The target is the flagellar secretion chaperone FliS from Alcaligenaceae.

Target sequence: MQGFGSFGARAYASVGVETKVTSSNPHALVLMLFDGALDSVQRALVCLEEKDIPGKAKAIVRADRIISEGLRASLDPSTGGQLAERLEALYDYMSRRLVVANAGNDPDALLEVQKLLRELRGAWAEISPTAQAA

Starting nanobody, numbered sequentially along the chain: QVQLQESGGGLVQAGGSLRLSCAASGNISSFGTMGWYRQAPGKEREFVAAINYDGITLYADSVKGRFTISRDNAKNTVYLQMNSLKPEDTAVYYCASDFGDYWGQGTQVTVSS

Backbone model:
């Protein structure tokens, strides 16, 4: 059986961590990936306000890697069906919006991605049974 | 922008316990995830544990049930309580933030049999 540890290791590695992550808690891993992407988008917005264009670009690239490589790598196409296909399309959309934001220094595109990430994170947090029975 | 300083490593016999600390300076309290990684000689660095700002935790399968990560956001400090230590846990332990954006210098943990 391919465990969630294999998924977790790939997802974490693809966002720039030079280590393999082995964990049987994919729900927490995905939440942490959403948090990382949200942090990176917020950093890009701050950089734009401060006119730090190199910092903005670095933050957008990191957000895009987390979304297109980390979050996408956490999808299980063999068991996810239509939900996995819809999430993949949404991740692709957000990646394209990040390219637009980066090329045009466009805060509206960043805010759109931020809103989508918050909605997805919220839905993810509500779907999975929590380990703490909360 | 963020600086991390680990402490608490040392030599301990198998079955023993150690508590590692990672003091952070800078702003790590918003959306930051903090974690512990380790690297034994000649091996790749591996994930040990992570904790987000809200206290949600993630553990490598090899340490689950033996190690506990916690954080004190008022002190900007993350802890790793390591119980039931095995010789295989011998490594340099690194604190890291935001998926490895920032790394500490590492602290040596040696578990003798």
């Amino acid at each position: 059986m391919q465990g969630f540890g294999s998924f977790g290791a790939r997802a974490y590695a693809s966002v720039g961590v030079e280590t393999k992550v082995t964990s049987s808690n994919p729900h927490a891993l995905v939440l942490m990936l959403f948090d990382g992407a949200l942090d990176s988008v917020q950093r890009a917005l701050v950089c734009l306000e401060e006119k730090d264009i190199p910092g903005k670009a670095k933050a957008i690239v990191r957000a895009d890697r987390i979304i297109s490589e980390g979050l996408r790598a956490s999808l299980d196409p063999s068991t996810g069906g239509q939900l996995a296909e819809r999430l993949e399309a949404l991740y692709d959309y957000m990646s394209r919006r990040l390219v637009v934001a980066n090329a045009g220094n466009d805060p509206d595109a960043l805010l759109e991605v931020q809103k989508l990430l918050r909605e997805l994170r919220g839905a993810w947090a509500e779907i999975s049974p929590t380990a703490q029975a909360a | 922008q963020v600086q991390l300083q680990e402490s608490g490593g040392g030599l301990v016999q198998a079955g023993g316990s150690l508590r590692l600390s990672c003091a952070a300076s800078g702003n790590i309290s918003s959306f930051g995830t903090m974690g512990w990684y380790r690297q034994a000689p000649g091996k790749e660095r591996e994930f040990v544990a992570a904790i987000n700002y809200d206290g949600i935790t993630l553990y490598a399968d090899s340490v689950k049930g033996r190690f506990t990560i916690s954080r004190d956001n008022a002190k900007n400090t993350v802890y790793l309580q390591m119980n039931s230590l095995k010789p295989e846990d011998t490594a340099v332990y690194y604190c890291a933030s935001d998926f490895g954006d920032y790394w500490g210098q590492g602290t040596q943990v040696t578990v003798s049999s």

All structures, and all gains or losses in binding, are computational estimates rather than measurements.

The first variant, threonine 33 to isoleucine with isoleucine 56 to glycine, is predicted to be a weaker binder than the starting nanobody, which remains the working design. Thr33 in CDR1 only grazes FliS Tyr12 and Met32, whereas Ile56 in CDR2 rests on FliS Leu31. The variant cannot be placed reliably, but glycine presumably gives up that hydrophobic contact.

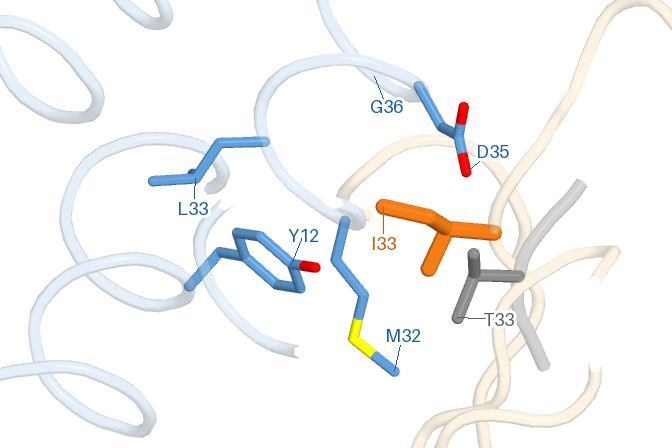
Threonine 33 to isoleucine near FliS Tyr12 and Met32, with the old side chain gray, the new one orange and target residues blue. The close-ups each come from a single predicted structure, whose polar contacts are dashed; the text follows the consensus of the predictions, so the two can differ.

The isoleucine 51 to methionine, phenylalanine 99 to valine variant is predicted to bind worse. Ile51 in CDR2 hardly reaches the target, but Phe99 in CDR3 lies among FliS Tyr12, Val15, Val17, Met32, Leu33, Gly36 and Arg62. No dependable complex emerges; valine may be too small for this largely nonpolar site.

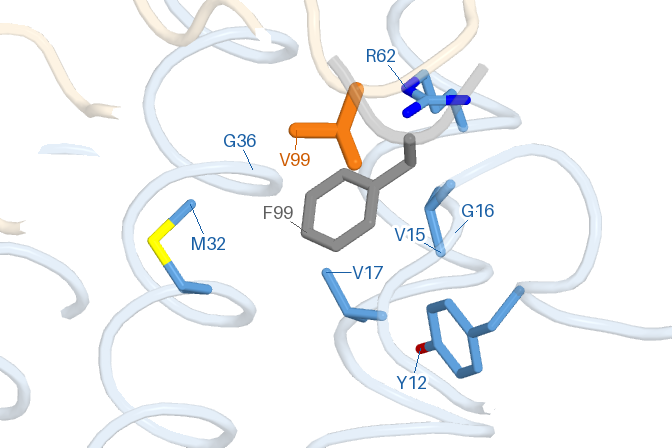
Phenylalanine 99 to valine near FliS Tyr12, Val17 and Met32.

Combining phenylalanine 31 to glutamate, leucine 58 to proline, and aspartates 98 and 101 to glutamate gives a large predicted loss for binding. In the working design, Leu58 in CDR2 covers FliS Ser23, Asn25, Leu29 and Met32, and Asp101 in CDR3 pairs with FliS Arg43 and Arg62. The new arrangement is uncertain. Proline could distort the backbone, and Glu31 could add unwelcome charge near FliS Asp39.

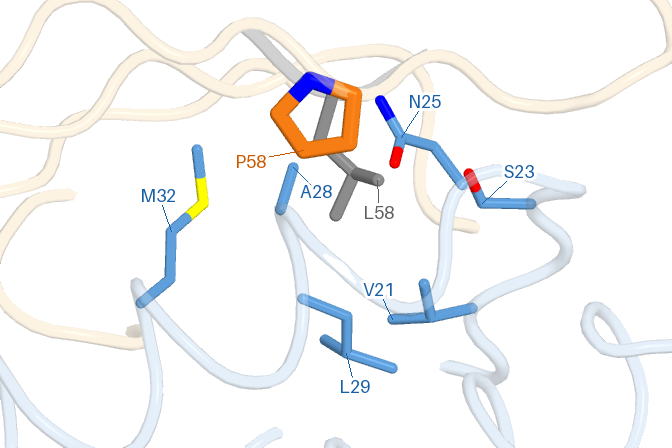
Leucine 58 to proline, overlaid on the earlier pose, near FliS Leu29 and Met32.

Carrying alanine 50 to tyrosine, asparagine 52 to aspartate, aspartate 98 to serine and phenylalanine 99 to proline, the binder forms a far weaker predicted interaction. Asn52 in CDR2 hydrogen-bonds to FliS Asp35, which an aspartate would probably repel, and proline removes the aromatic ring at 99. Without a trustworthy structure, neither explanation can be singled out.

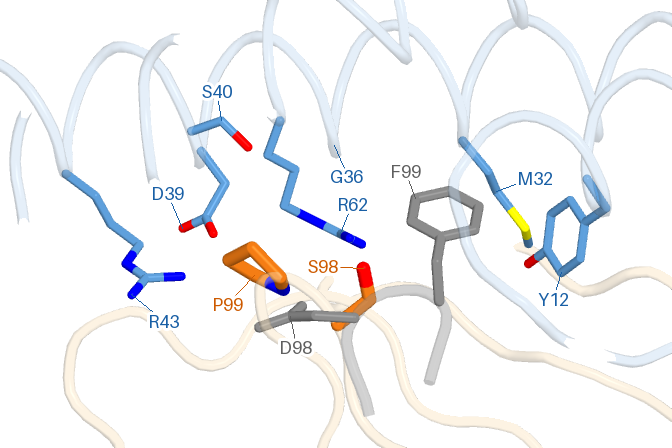
Phenylalanine 99 to proline and aspartate 98 to serine, overlaid on the earlier pose, near FliS Met32, Asp39 and Arg62.

Relative to the working design, phenylalanine 31 to proline with isoleucine 56 to leucine makes the predicted interaction stronger, and both are kept. Pro31 makes no lasting target contact, while Leu56 reaches FliS Ala28 and Met32 as well as Leu31. Elsewhere, binder Asp98 gains a salt bridge to FliS Arg43, and binder Ala50 loses its packing against FliS Met32. Leucine's shape may suit this helical face better, although its effect is not isolated.

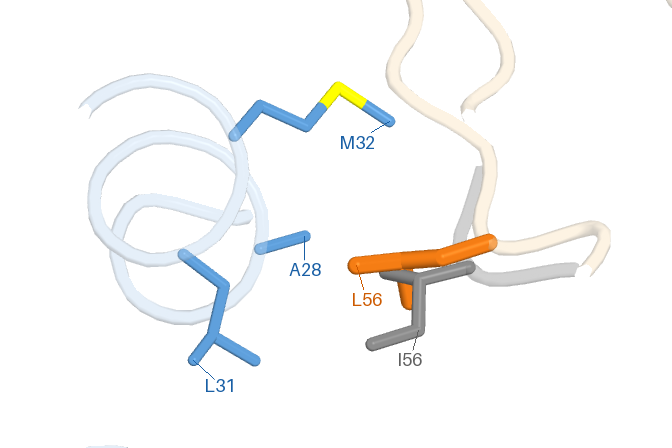
Isoleucine 56 to leucine near FliS Ala28, Leu31 and Met32.

A variant with alanine 50 to glutamine, threonine 57 to aspartate, leucine 58 to tyrosine and phenylalanine 99 to isoleucine is predicted to be a much weaker binder. Binder Ala50 and Thr57 are peripheral, whereas Leu58 and Phe99 both press against FliS Met32 and its neighbors. Reshaping that pair may spoil the fit, though the new contacts are unresolved.

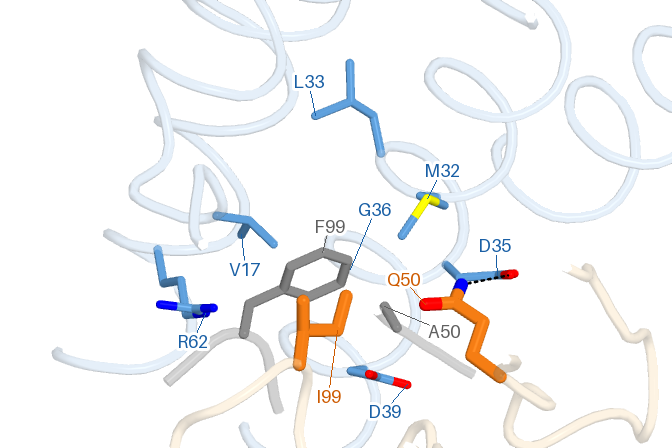
Phenylalanine 99 to isoleucine and alanine 50 to glutamine near FliS Met32, Leu33 and Asp35.

The aspartate 98 to asparagine variant is predicted to bind far better and becomes the working design. Asp98 forms a salt bridge with FliS Arg43 but also sits near the like charge of FliS Asp39. Asn98 instead lies against FliS Gly36 and hydrogen-bonds to its backbone and to FliS Ser40. Relief from repulsion, together with these bonds, apparently outweighs the lost salt bridge.

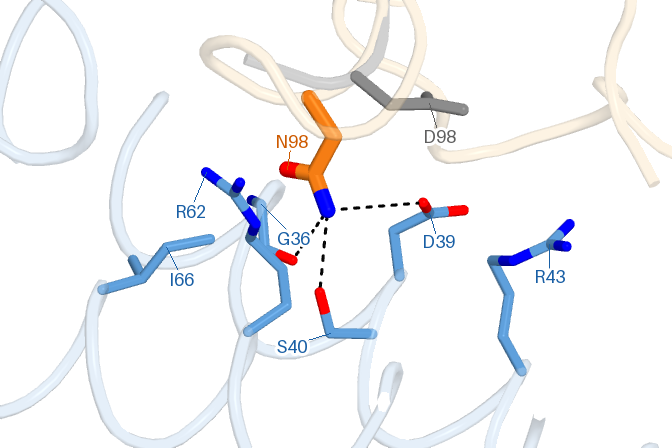
Aspartate 98 to asparagine near FliS Gly36, Asp39, Ser40 and Arg43.

Tyrosine 59 to serine with aspartate 101 to arginine is a large computed loss for binding. Tyr59 in CDR2 bonds to FliS Ser23 through its backbone, while Asp101 now forms salt bridges with FliS Lys58 and Arg62. The variant has no clear placement, but arginine would probably be repelled by that basic pair.

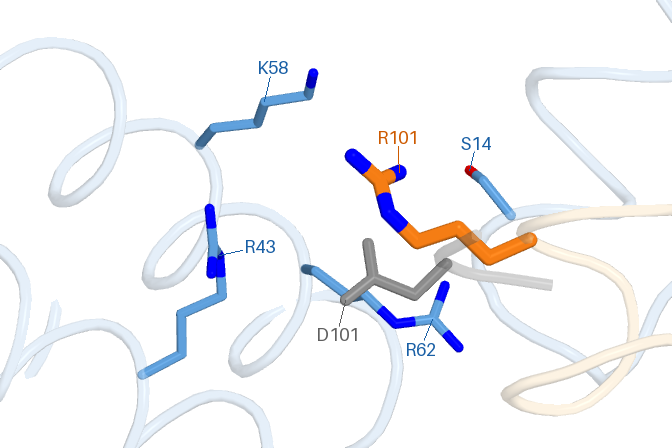
Aspartate 101 to arginine near FliS Lys58 and Arg62.

With leucine 58 to methionine and asparagine 98 to serine, the binder forms a much weaker modelled interaction. Met58 retains FliS Leu29 and Met32 but loses Ser23 and Asn25. Ser98 bonds to FliS Asp39 and Arg62 in place of Gly36 and Ser40, and binder Asp101 loses its bridge to FliS Lys58. Neutrality alone may therefore be insufficient at 98, although methionine could share the blame.

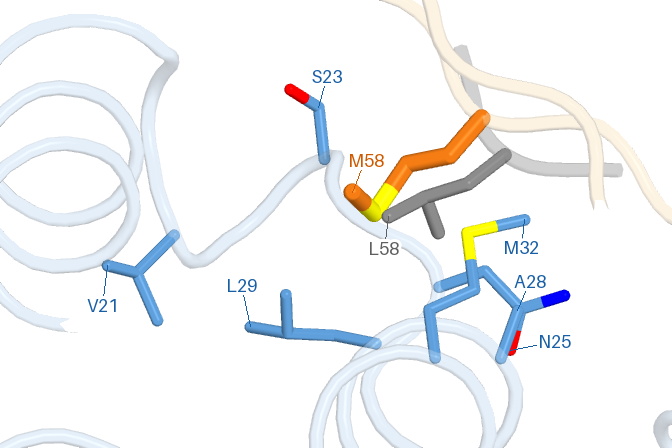
Leucine 58 to methionine near FliS Ser23, Asn25, Leu29 and Met32.

Mutating both leucine 58 and phenylalanine 99 to isoleucine makes the predicted interaction far weaker. Between them, the original side chains cover FliS Val21, Leu29, Met32 and Leu33. The replacements' contacts are unknown, but since both remain hydrophobic, size and branching probably matter here.

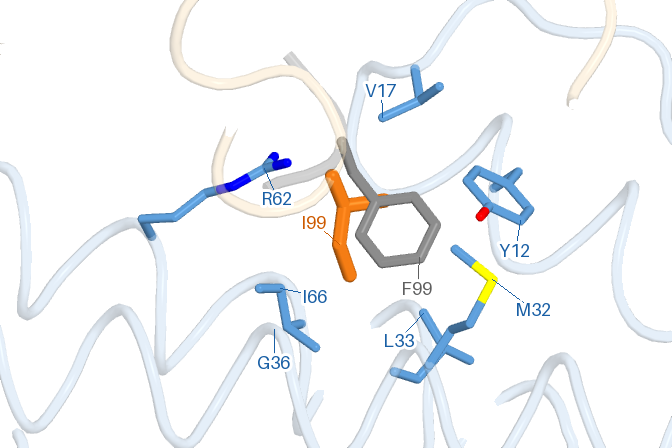
Phenylalanine 99 to isoleucine near FliS Met32 and Leu33.

The variant with alanine 50 to glutamine, threonine 57 to valine, glycine 100 to serine and tyrosine 102 to leucine is a weaker predicted binder. It docks differently, with Gln50 hydrogen-bonding to FliS Asp35 and Val57 brushing FliS Arg121. In CDR3, the Gly100 backbone bond to FliS Arg62 and the light contacts of Tyr102 disappear, which may cost more than the new bond provides.

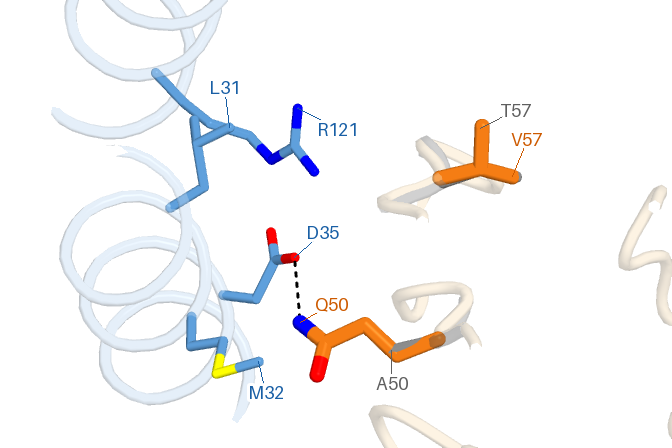
Alanine 50 to glutamine and threonine 57 to valine near FliS Asp35 and Arg121, with the old binder overlaid on the new pose.

The aspartate 101 to valine variant is predicted to bind far worse. Valine still leans on FliS Arg62 but loses the salt bridges to FliS Lys58 and Arg62, along with a backbone bond to Lys58. This single mutation suggests that packing cannot replace the negative charge.

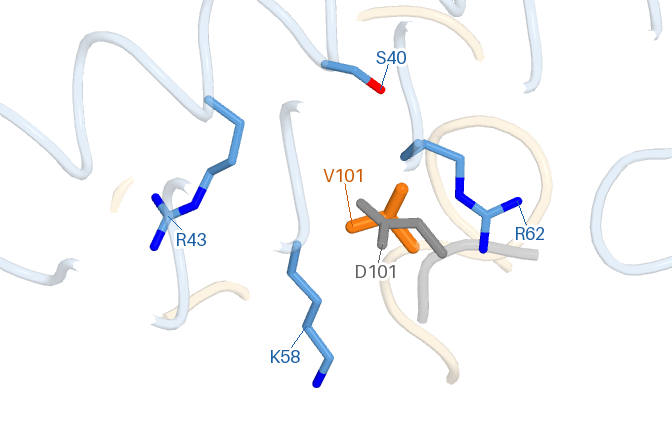
Aspartate 101 to valine near FliS Lys58 and Arg62.

Together, asparagine 27 to tyrosine, proline 31 to phenylalanine, glycine 32 to serine and phenylalanine 99 to tryptophan are a predicted gain for binding, and all four are carried forward. In CDR1, Tyr27 adds packing against FliS Gln42, Arg43 and Val46, and the restored Phe31 meets FliS Leu38, Asp39 and Arg118. Binder Ser32 remains marginal, while Ser29 gains a hydrogen bond to FliS Asp39. Trp99 keeps phenylalanine's contacts, reaches FliS Leu29 and bonds to the backbone of FliS Met32. Broader aromatic coverage plausibly helps, but no single mutation can be credited.

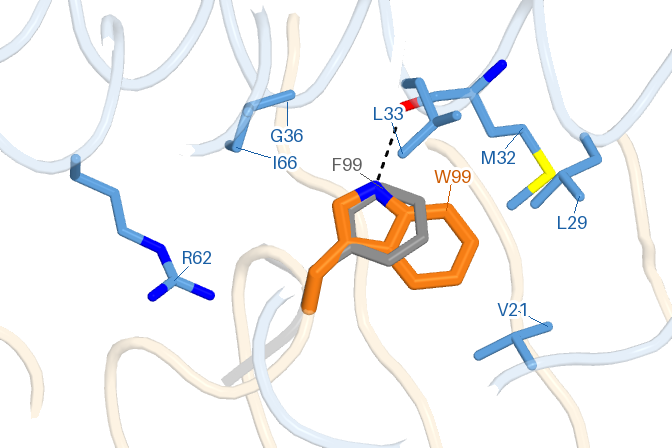
Phenylalanine 99 to tryptophan near FliS Val21, Leu29, Met32 and Leu33.

Carrying phenylalanine 31 to isoleucine and tryptophan 99 to phenylalanine, the binder forms a weaker predicted interaction than the working design. Ile31 misses FliS Arg118, and Phe99 preserves the packing but lacks the indole NH to bond with the FliS Met32 backbone. Other contacts shift both ways, including loss of the salt bridge to FliS Lys58, so either mutation may contribute.

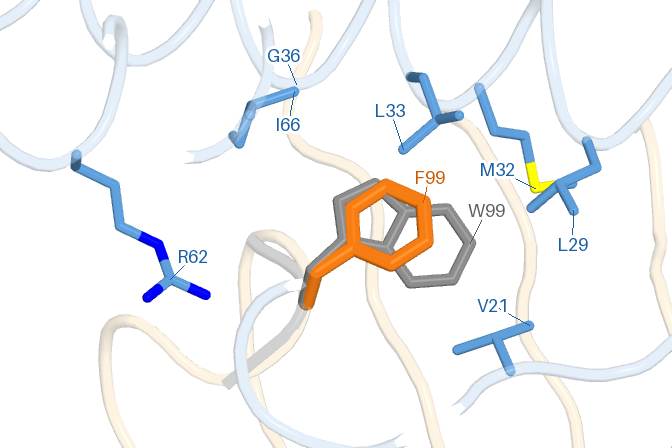
Tryptophan 99 to phenylalanine near FliS Leu29, Met32 and Leu33.

Tyrosine 27 to tryptophan, threonine 33 to alanine, asparagine 52 to phenylalanine and leucine 58 to glutamine jointly make the computed interaction much weaker. No reliable geometry results. Phe52 cannot reproduce asparagine's hydrogen bond to FliS Asp35, and polar Gln58 may be a poor partner for FliS Leu29.

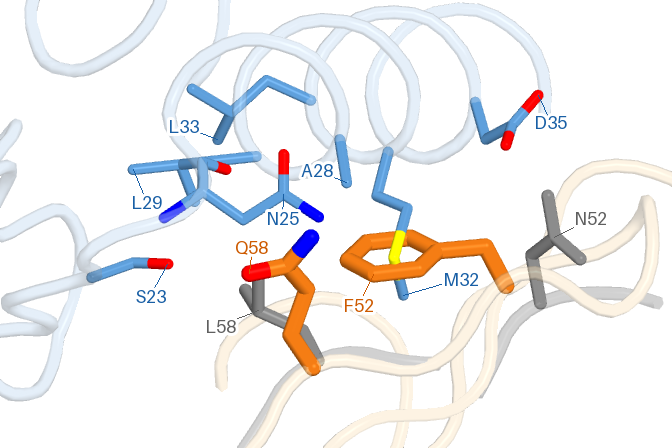
Leucine 58 to glutamine and asparagine 52 to phenylalanine, overlaid on the earlier pose, near FliS Leu29 and Asp35.

As a variant of the working design, glycine 100 to arginine is predicted to be a far weaker binder. Gly100 only skims FliS Glu18 and Arg62, whereas arginine packs against and bonds to FliS Gly16. Despite gains elsewhere, binder Tyr27 loses its backbone bond to FliS Arg43, and framework Tyr37 and Arg45 lose their contacts with FliS Thr19. The added bulk may shift how the nanobody sits.

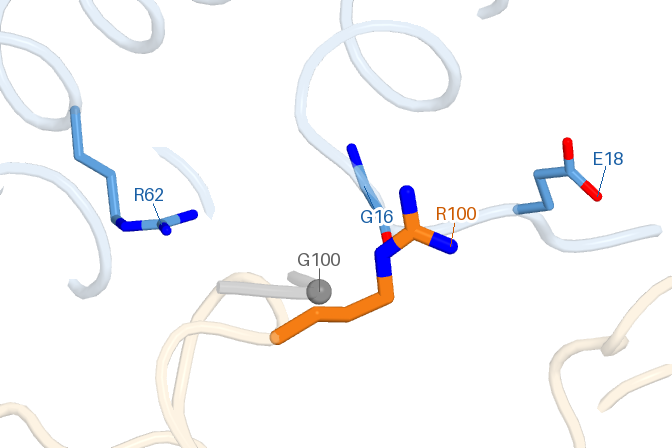
Glycine 100 to arginine near FliS Gly16, Glu18 and Arg62.

The variant combining tyrosine 27 to lysine, serine 29 to glutamate, leucine 58 to serine and glycine 100 to leucine is predicted to bind far worse. Its structure is uncertain, but Lys27 could face like charge at FliS Arg43, as could Glu29 at FliS Asp39. Ser58 would also offer less hydrophobic surface, and Leu100 could crowd CDR3.

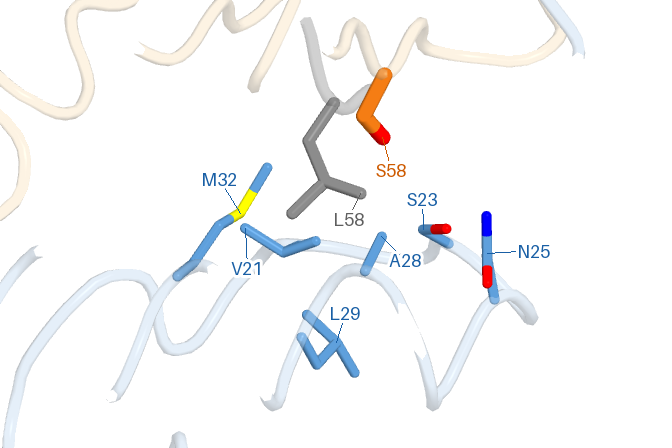
Leucine 58 to serine near FliS Ser23 and Leu29.

The best design overall, predicted to bind far better than the start, carries asparagine 27 to tyrosine, glycine 32 to serine, isoleucine 56 to leucine, aspartate 98 to asparagine and phenylalanine 99 to tryptophan.

Final sequence: QVQLQESGGGLVQAGGSLRLSCAASGYISSFSTMGWYRQAPGKEREFVAAINYDGLTLYADSVKGRFTISRDNAKNTVYLQMNSLKPEDTAVYYCASNWGDYWGQGTQVTVSS

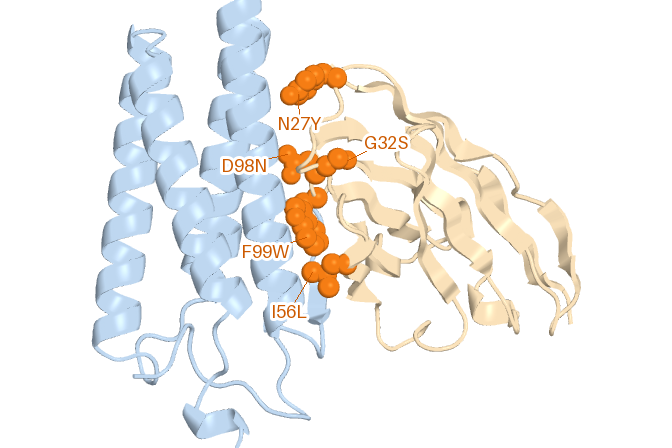
The final complex, with FliS pale blue, the nanobody pale orange and side chains that differ from the start as orange spheres.

The predictions favor a binder that covers the hydrophobic surface around FliS Met32 with a large aromatic residue at 99, preferably tryptophan, and leucines at 56 and 58. Aromatic residues at binder positions 27 and 31 extend the interface, and Asn52 supplies a partner for FliS Asp35, although all these preferences rest on combined mutations. The clearest evidence is in CDR3, favoring a neutral amide at 98 for FliS Gly36 and Ser40, glycine at 100, and aspartate at 101 for FliS Lys58 and Arg62. The predictions argue against smaller aliphatic residues at 99, replacing Leu58, bulk at 100, losing the negative charge at 101, and placing acidic side chains beside FliS Asp35 or Asp39.